Interface edits to a minibinder for a bacterial SET domain methyltransferase

The target is a bacterial SET domain-containing protein-lysine N-methyltransferase.

Target sequence: MQNIKNQKMKRKLAKYKPGGYQLRVGRSSAGLGLFALEEIPKGVCLIEYFGRTISSAEEYTSRSKYLFEINSRRTIDGQTRANRARYANHSCRPNAEAKIYRGRVFLMSRRKIKTGEEITYDYGKTYWREHIAPKGCRCVKCVPSQLKAKTVL

Starting binder sequence: GKSPAEIAALFAPLFAYLFAALERPEELDFDEVYRLASEAMSPAELAAFRRSVEEVRASGGISREELVRRIIKPGIRIYRAVMLPGSKTAVLNQ

Predicted starting complex, target first:
């Protein structure tokens, strides 16, 4: 029983390893975005989101526009240019998802991603409440909701 | 709007209080937190902040971890949203 459990952990480790898929930073409706340059299957690792771990005190004073809060005790400052994952934008209907494994963050495909499609993930409900909801989200899921809000005004 | 320096000055008393409170989180004065937050935050921002803080207040006690998770971090997120518009800050729950 213990040996089977250990083999499952080893397979999970290999799962969280970028598969070498070609990605490009390019222009999107939200500024810069991350795009697939080839077809990407469902359930694979696209890229790691990495950077320096910072404290809450550092987070308060930081001018980095690229943070990933893993939990209350750990935030990654992803502003280094080597971290191309920092350009992956938020979507309410994403084609990727962030997975945390052993303190590292990986973007995994949620479905097949077509060549040229923008890579997006859900930044979380806290981000949506603080950054998106006041201005209206421009992703495909939220565009119909904004039409209803405009009609009421 | 307000300059970055003006925004920082409005929020500084709140964070000075909150970071100092980490030494004795059980002595946190929630009315002081709300007063300092109201000096810095818009009504919409303050309403969001209150929801997080009230969850702690209703629980009847605060640990250092809950002060960070439920009060300090939410305050930092609001401050950063105002200071760094267009930031790409992902926040995942455990």
């Amino acid at each position: 029983m213990q040996n089977i459990k250990n083999q499952k952990m080893k397979r999970k480790l290999a799962k969280y390893k970028p598969g070498g898929y070609q990605l490009r930073v390019g222009r999107s409706s939200a500024g810069l975005g991350l795009f697939a340059l080839e077809e990407i299957p469902k359930g694979v690792c696209l890229i790691e989101y990495f950077g320096r771990t910072i404290s809450s005190a550092e987070e308060y004073t930081s001018r980095s526009k690229y943070l990933f809060e893993i939990n209350s005790r750990r935030t990654i400052d992803g502003q280094t240019r080597a971290n191309r994952a920092r350009y992956a934008n938020h979507s309410c209907r994403p084609n990727a998802e962030a997975k945390i494994y052993r303190g590292r963050v990986f973007l995994m495909s949620r479905r097949k991603i077509k060549t040229g499609e923008e890579i997006t993930y859900d930044y979380g409900k806290t981000y949506w409440r603080e950054h998106i909801a006041p201005k209206g989200c421009r992703c495909v899921k939220c565009v119909p909701s904004q039409l209803k809000a405009k009609t009421v005004l | 709007g307000k300059s970055p320096a003006e925004i920082a000055a409005l929020f500084a008393p709140l964070f000075a209080y909150l970071f100092a409170a980490l030494e004795r989180p059980e002595e946190l004065d929630f009315d002081e937190v709300y007063r300092l937050a109201s000096e810095a935050m818009s009504p919409a921002e303050l309403a969001a902040f209150r929801r997080s803080v009230e969850e702690v207040r209703a629980s009847g006690g605060i640990s250092r971890e809950e002060l960070v998770r439920r009060i300090i971090k939410p305050g930092i997120r609001i401050y950063r949203a105002v200071m760094l518009p267009g930031s790409k800050t992902a926040v995942l729950n455990q």

All structures and outcomes here are computed predictions, and none is a laboratory measurement.

Step 1. The binder receives histidine in place of Phe19, arginine in place of Lys88 and methionine in place of Gln94, and it ranks lower than the starting design. In the first helix, His19 gives up the packing of Phe19 against the target's Ser56, Ala57 and Tyr60. In the C-terminal loop, Arg88 keeps the lysine's contacts and adds hydrogen bonds, while Met94 reaches the target's Lys125. The lost hydrophobic packing is the likeliest cost.

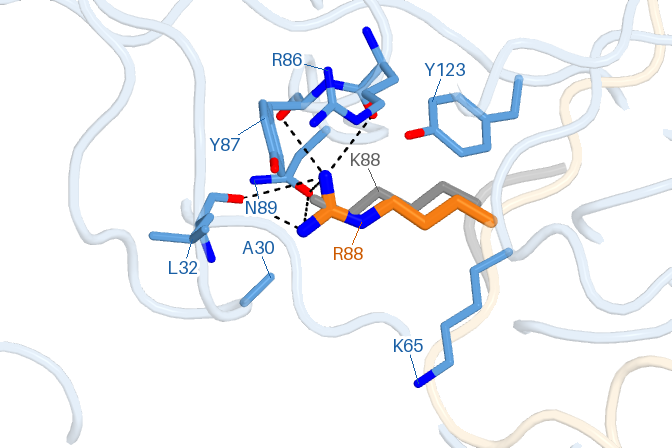
Arginine (orange) in place of Lys88 (gray), with target residues including Leu32, Arg86, Tyr87 and Tyr123 in blue. The close-ups each come from a single predicted structure, whose polar contacts are dashed; the text goes by what most predictions agree on, which may be fewer bonds.

Step 2. Leucine in place of Phe15, histidine in place of Tyr79 and proline in place of Ala90 give a predicted gain, and this design becomes the running best. Leu15 and His79 still rest against the target's Tyr60. Pro90 keeps the alanine's place among the target's Phe68, Tyr121 and Tyr123 and its backbone hydrogen bond to Glu69, but loses the one to Leu67. Proline may repay that by stiffening the loop, although no edit is tested alone. The binder's Arg77 and Ile78 also gain contact with the target's Glu130.

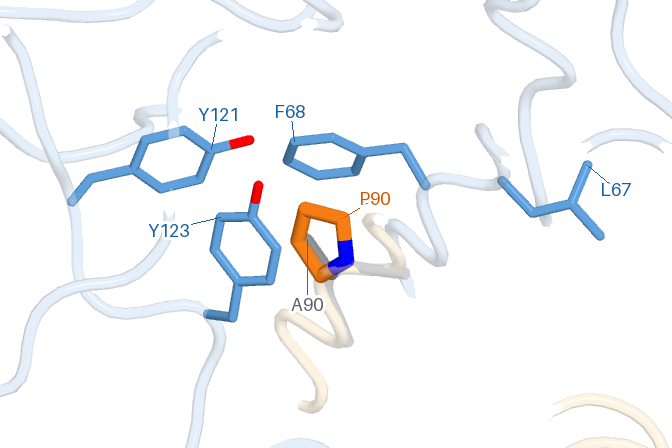
Proline in place of Ala90, with the target's Leu67, Phe68, Tyr121 and Tyr123.

Step 3. With tyrosine in place of Ala12, asparagine in place of Ile78 and aspartate in place of Thr89, predicted affinity falls sharply. No reliable binding arrangement emerges, so the new contacts are unknown. Ile78 in the running best lies against the target's Glu130, and Thr89 touches Leu67 and hydrogen-bonds to His131. More polar side chains may fit poorly at these sites.

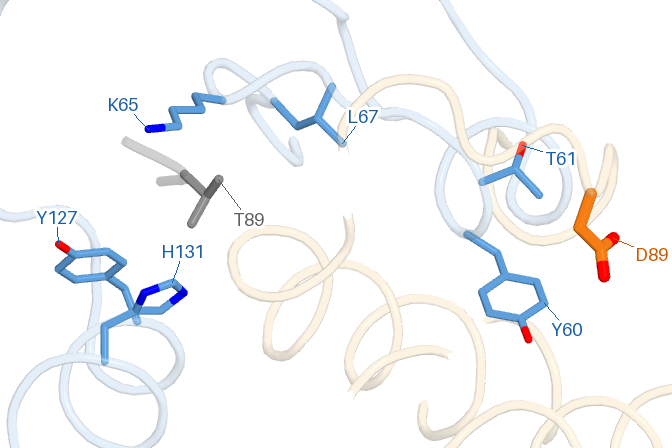
Aspartate in place of Thr89, overlaid on the earlier pose, with the target's Leu67, Tyr127 and His131.

Step 4. Leucine in place of Ile76, tyrosine in place of Arg77 and threonine in place of Pro90 produce a predicted loss. The binder shifts on the target. In the fourth helix, Leu76 loses the target's Ser56, and Tyr77 trades salt bridges with Glu69 and Glu130 for a hydrogen bond to Glu69 and packing on Trp128. Thr90 adds hydrogen bonds to the target's Leu67 and Tyr121, which apparently do not offset the other changes.

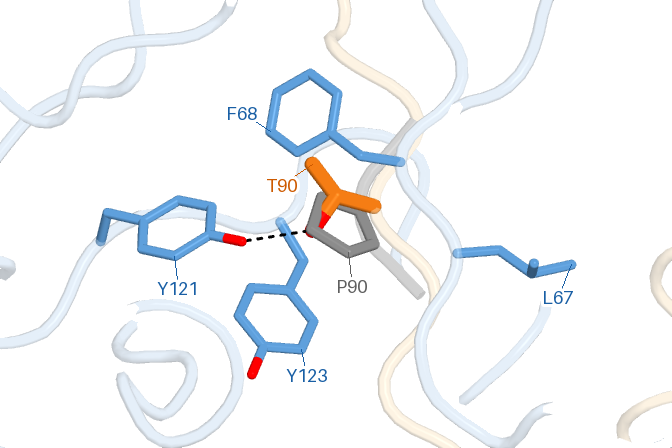
Threonine in place of Pro90, with the target's Leu67, Phe68, Tyr121 and Tyr123.

Step 5. A design with histidine in place of Arg51, glutamate in place of Ala81 and aspartate in place of Pro90 ranks far lower. His51 removes a positive charge near the target's Arg129 but makes no lasting contact, and Glu81 only grazes His131, where alanine packed. Asp90 hydrogen-bonds much as threonine did, but holding a charge among the target's aromatic rings probably carries a desolvation cost.

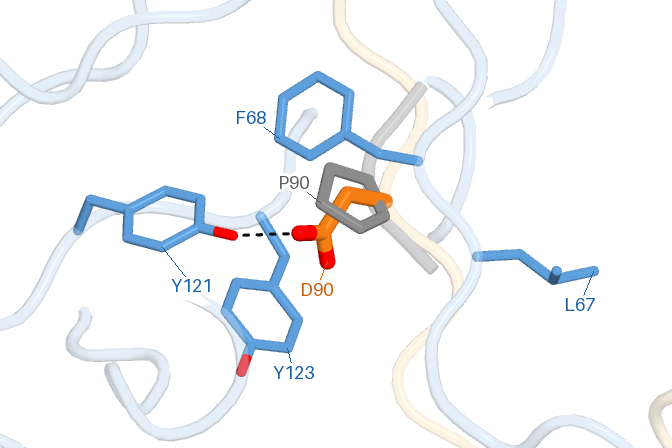
Aspartate in place of Pro90, with the target's Leu67, Phe68, Tyr121 and Tyr123.

Step 6. Glutamine in place of Lys88, phenylalanine in place of Pro90 and valine in place of Leu92 bring a large predicted loss. Lys88 lies along the target's Tyr66 and Tyr123 and hydrogen-bonds to Asn89 and the backbone of Leu32 and Tyr87. The shorter, neutral glutamine keeps its backbone pairing, but its side chain engages only Tyr123. Phe90 retains the aromatic neighbours, while Val92 loses the target's Ala98 and the backbone bond to Glu69. The loop appears less well anchored.

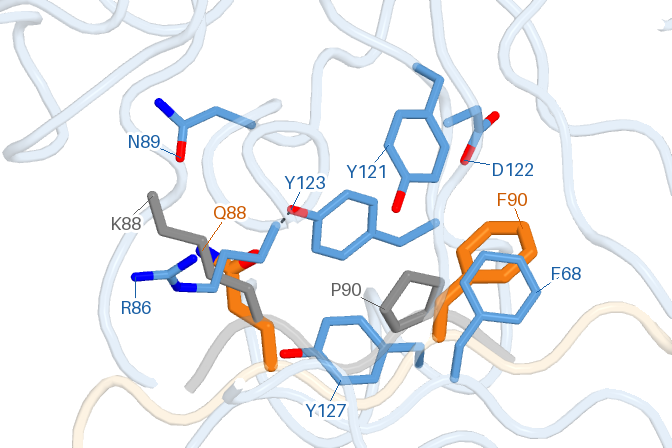
Glutamine in place of Lys88 and phenylalanine in place of Pro90, with the target's Phe68, Asn89, Tyr121 and Tyr123.

Step 7. Isoleucine in place of Phe11, phenylalanine in place of Leu15 and tyrosine in place of Ala81 leave the ranking about level, and they are not carried forward. Position 11 remains marginal, and either residue at 15 meets the target's Tyr60. Tyr81 keeps the target's His131 and adds Glu130, while the binder's Arg77 and Ile78 stop packing there. The contacts seem to be exchanged for little net effect.

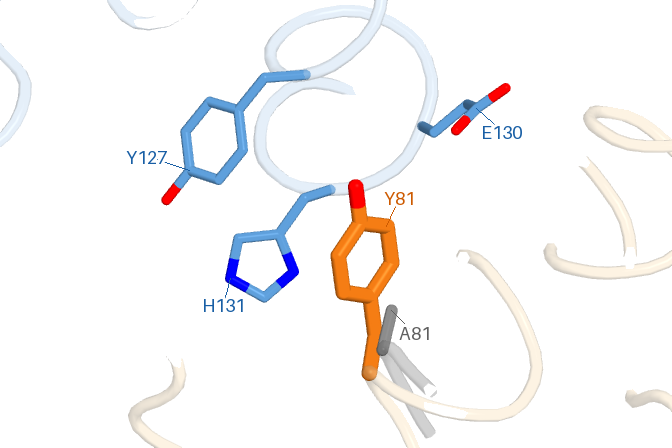
Tyrosine in place of Ala81, with the target's Tyr127, Glu130 and His131.

Step 8. Given tyrosine in place of Phe19, aspartate in place of Ala48 and lysine in place of Arg80, the design ranks much lower. Arg80 hydrogen-bonds to the target's backbone at Glu59, Ser62 and Ser64, whereas Lys80 reaches only Ser62. This suggests that the branched guanidinium group offers more than its charge. Tyr19 merely brushes the phenylalanine's patch, and Asp48 pairs with the target's Arg129 but sits close to the like-charged Glu130.

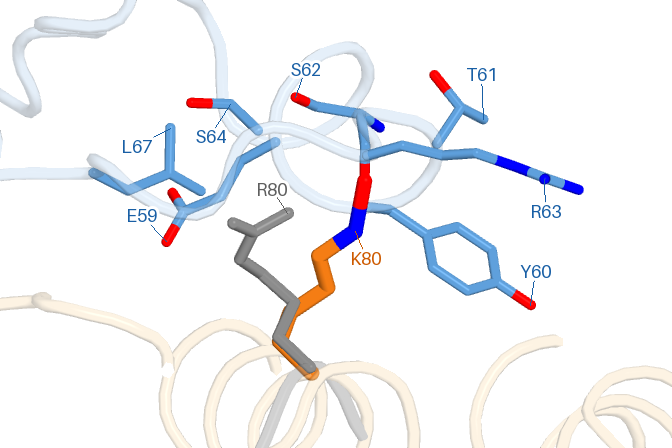
Lysine in place of Arg80, with the target's Glu59, Ser62, Ser64 and Leu67.

Step 9. Predicted affinity falls steeply with isoleucine in place of Lys88, isoleucine in place of Thr89 and phenylalanine in place of Leu92. Ile88 still packs against the target's Tyr66 and Tyr123 but cannot supply the lysine's side-chain hydrogen bonds, and Ile89 loses the bond to His131. Phe92 keeps the leucine's contacts and adds the target's Ile70. Greater hydrophobicity seems a poor substitute for the loop's polar contacts.

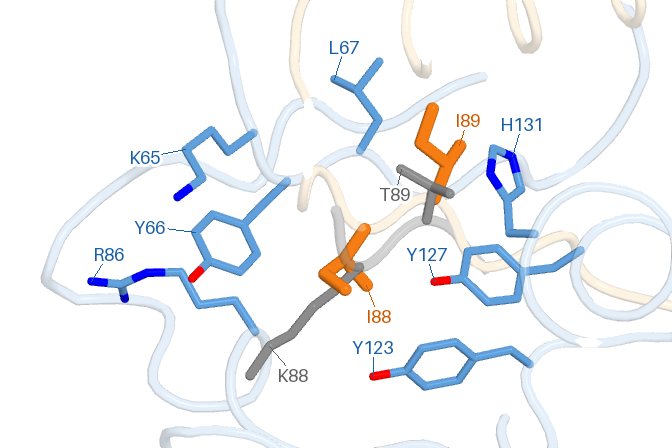
Isoleucine in place of both Lys88 and Thr89, with the target's Tyr66, Leu67, Tyr123 and His131.

Step 10. Serine in place of Lys73, tyrosine in place of Arg77 and valine in place of Thr89 lead to a large predicted loss. The binder cannot be placed with confidence. The edits remove the positive charges that pair with the target's Glu59, Glu69 and Glu130, along with the hydroxyl that meets His131. Leaving this acidic surface without partners is a plausible cause.

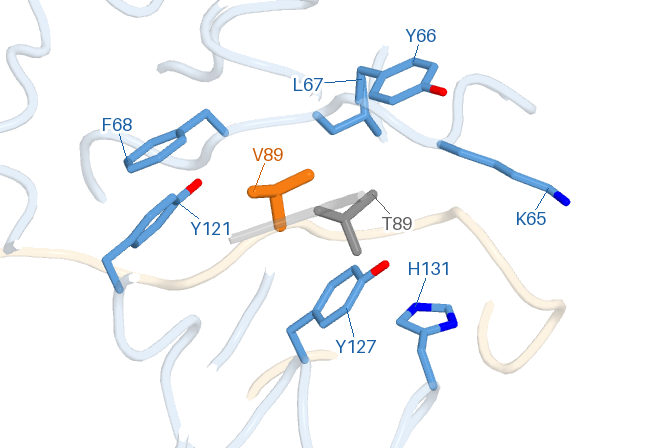
Valine in place of Thr89, with the target's Leu67, Tyr127 and His131.

Step 11. With aspartate in place of Ala8, alanine in place of Ser87 and aspartate in place of Asn93, predicted affinity is essentially unchanged, and the running best stands. Asp8 forms a new salt bridge with the target's Arg63, Ala87 touches Lys65 as serine did, and Asp93 adds a backbone bond to Ile70 and packing on Asn71. The contacts do not explain why no gain follows.

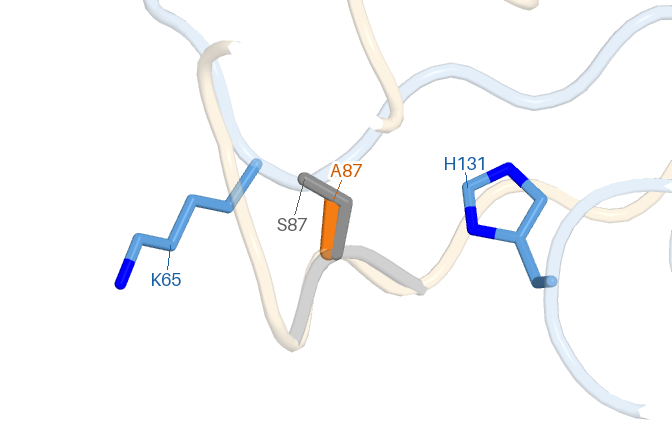
Alanine in place of Ser87, with the target's Lys65 and His131.

Step 12. Valine in place of Arg80, glutamate in place of Pro85 and methionine in place of Pro90 rank far below the running best. The predicted placement is too uncertain to yield contacts. Valine cannot make the arginine's hydrogen bonds to the target's backbone, and removing both prolines may loosen the binder's loop.

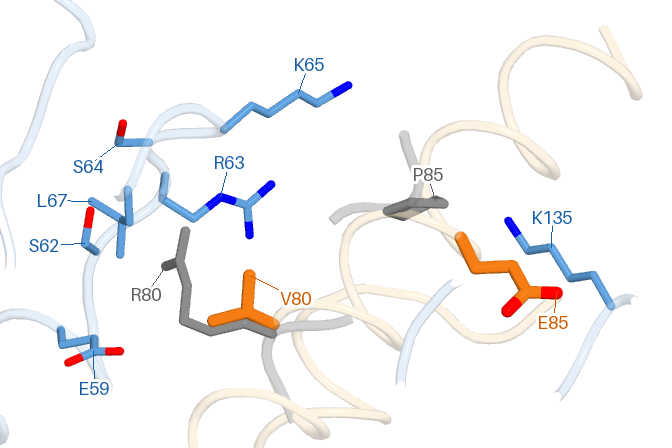
Valine in place of Arg80 and glutamate in place of Pro85, overlaid on the earlier pose, with the target's Glu59, Ser62, Ser64 and Lys65.

Step 13. The binder takes glutamate in place of Arg77, arginine in place of Ala81 and serine in place of Val91, and predicted affinity falls heavily. No dependable complex is modelled. In the earlier arrangement, Glu77 would face the like charges of the target's Glu69 and Glu130. Arg81 would bring bulk and charge to the target's His131, and Ser91 would offer less nonpolar surface to Glu69 and Thr126.

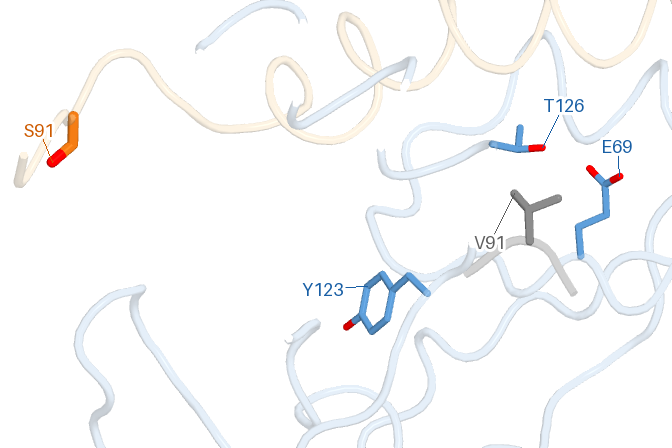
Serine in place of Val91, overlaid on the earlier pose, with the target's Glu69, Tyr123 and Thr126.

Step 14. With histidine in place of Glu45, glutamine in place of Arg51 and valine in place of Pro74, predicted affinity rises, and this design becomes the running best. Gln51 packs against the target's Arg129 without the arginine's like charge, and His45 newly reaches Pro134. In the same third helix, Ala48 and Ser52 gain contacts with the target's Glu130 and Arg129, respectively. Val74 stays marginal. A better-seated third helix is a reasonable explanation, though the credit cannot be divided.

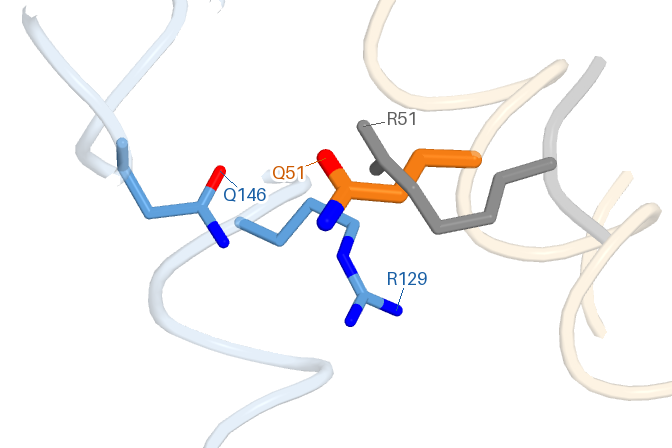
Glutamine in place of Arg51, with the target's Arg129 and Gln146.

Step 15. Asparagine in place of Phe19, valine in place of His79 and alanine in place of Leu84 rank lower than the running best. Like histidine earlier, Asn19 fails to hold the target's Ser56, Ala57 and Tyr60. Val79 still meets Tyr60, but Ala84 no longer reaches the target's Arg63. The smaller side chains probably leave too little surface buried.

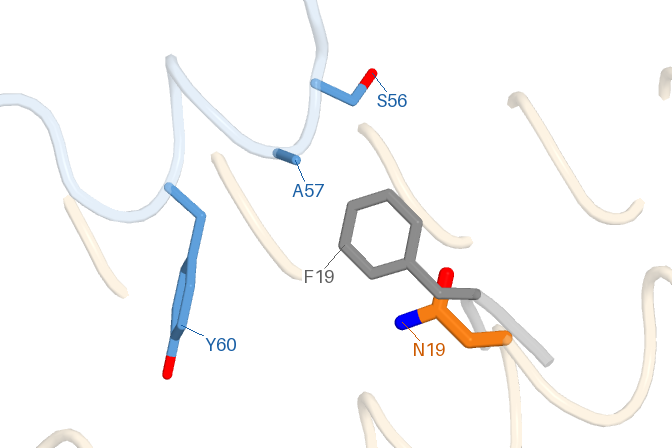
Asparagine in place of Phe19, with the target's Ser56, Ala57 and Tyr60.

Step 16. A design carrying valine in place of Ile78, glutamate in place of Arg80 and isoleucine in place of Ala81 shows a predicted loss. Glu80 gives up the hydrogen bonds to the target's backbone and puts a negative charge beside Glu59. Val78 loses the target's Glu130, which Ile81 picks up, and the binder's Arg77 packs less. The contacts do not show why this loss is milder than that of the lysine design in step 8.

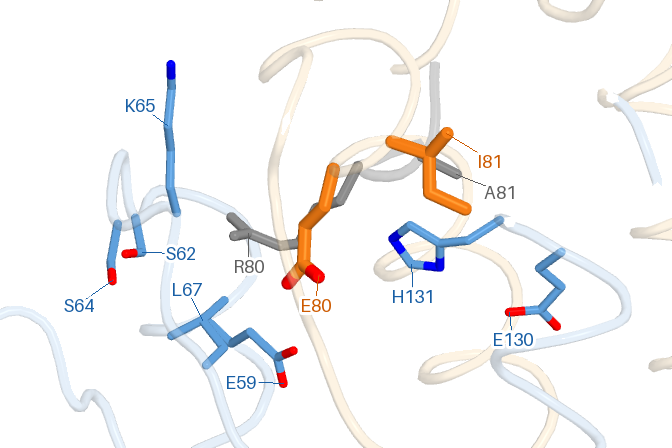
Glutamate in place of Arg80 and isoleucine in place of Ala81, with the target's Glu59, Ser62, Glu130 and His131.

Step 17. Asparagine in place of Arg77, tryptophan in place of Arg80 and tyrosine in place of Leu84 cause a large predicted loss. Asn77 keeps only a hydrogen bond to the target's Glu69. Trp80 packs broadly against the target's Glu59, Tyr60, Ser62 and Leu67, but bonds to the backbone only at Ser64. Tyr84 moves from the target's Arg63 to Lys65. Aromatic packing apparently cannot replace the arginines' polar network.

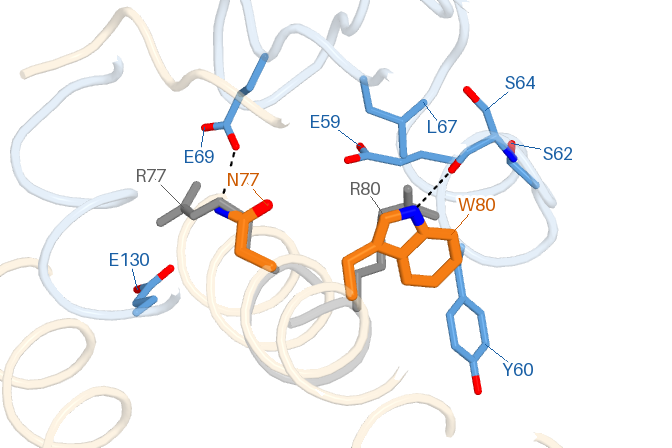
Tryptophan in place of Arg80 and asparagine in place of Arg77, with the target's Glu59, Ser64, Glu69 and Glu130.

Step 18. With proline in place of Gln51, aspartate in place of Glu65 and phenylalanine in place of Pro90, the design ranks far lower. Pro51 loses the target's Arg129 and may distort the third helix, while the shorter Asp65 loses the salt bridge to the target's Arg73. Phe90 reaches the target's Tyr49 and bonds to the Leu67 backbone but leaves Tyr121, which suggests that the large ring sits differently in this site.

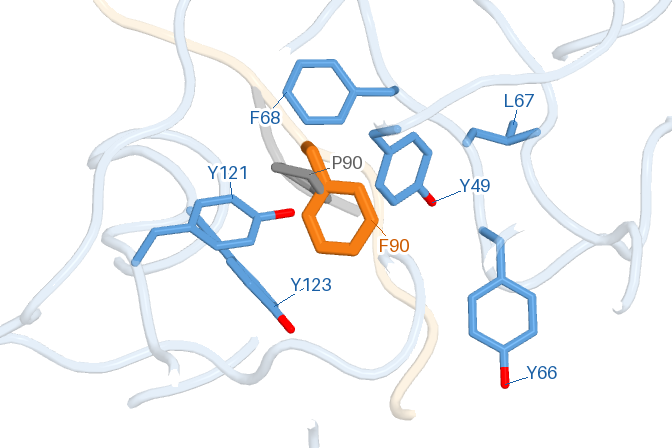
Phenylalanine in place of Pro90, with the target's Tyr49, Phe68, Tyr121 and Tyr123.

The best design overall comes from step 14 and carries Leu15, His45, Gln51, Val74, His79 and Pro90. It ranks far higher than the start, and its interface is predicted with confidence.

Final binder sequence: GKSPAEIAALFAPLLAYLFAALERPEELDFDEVYRLASEAMSPAHLAAFRQSVEEVRASGGISREELVRRIIKVGIRIHRAVMLPGSKTPVLNQ

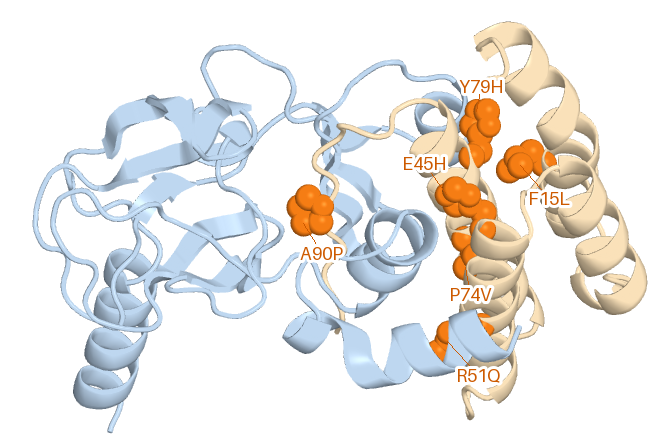
The final complex, with the target in pale blue, the binder in pale orange and side chains that differ from the start as orange spheres.

Because every step combines edits, the preferences at single positions are inferences. The predictions favor a binder loop that pairs its backbone with the target's strand around Leu67 to Glu69. This loop carries a long, positive Lys88 beside the target's Tyr66 and Tyr123, a hydrogen-bonding Thr89, a compact Pro90 among the aromatic rings, and hydrophobic Val91 and Leu92.

On the fourth helix, the predictions favor positive Lys73 and Arg77 against the target's Glu59, Glu69 and Glu130, Arg80 as a donor to its backbone, and Glu65 opposite its Arg73. The target's Tyr60 is best covered by the binder's Phe19 and Ile76, with more latitude at 15 and 79. On the third helix, neutral Gln51 suits the target's Arg129 and His45 suits its Pro134.

The predictions disfavor more polar residues at binder position 19, acids at 77, 80 or 90, charge at 81, and shorter side chains at 88. They also weigh against trading the salt bridges and side-chain hydrogen bonds of Arg77, Arg80 and Lys88 for hydrophobic packing.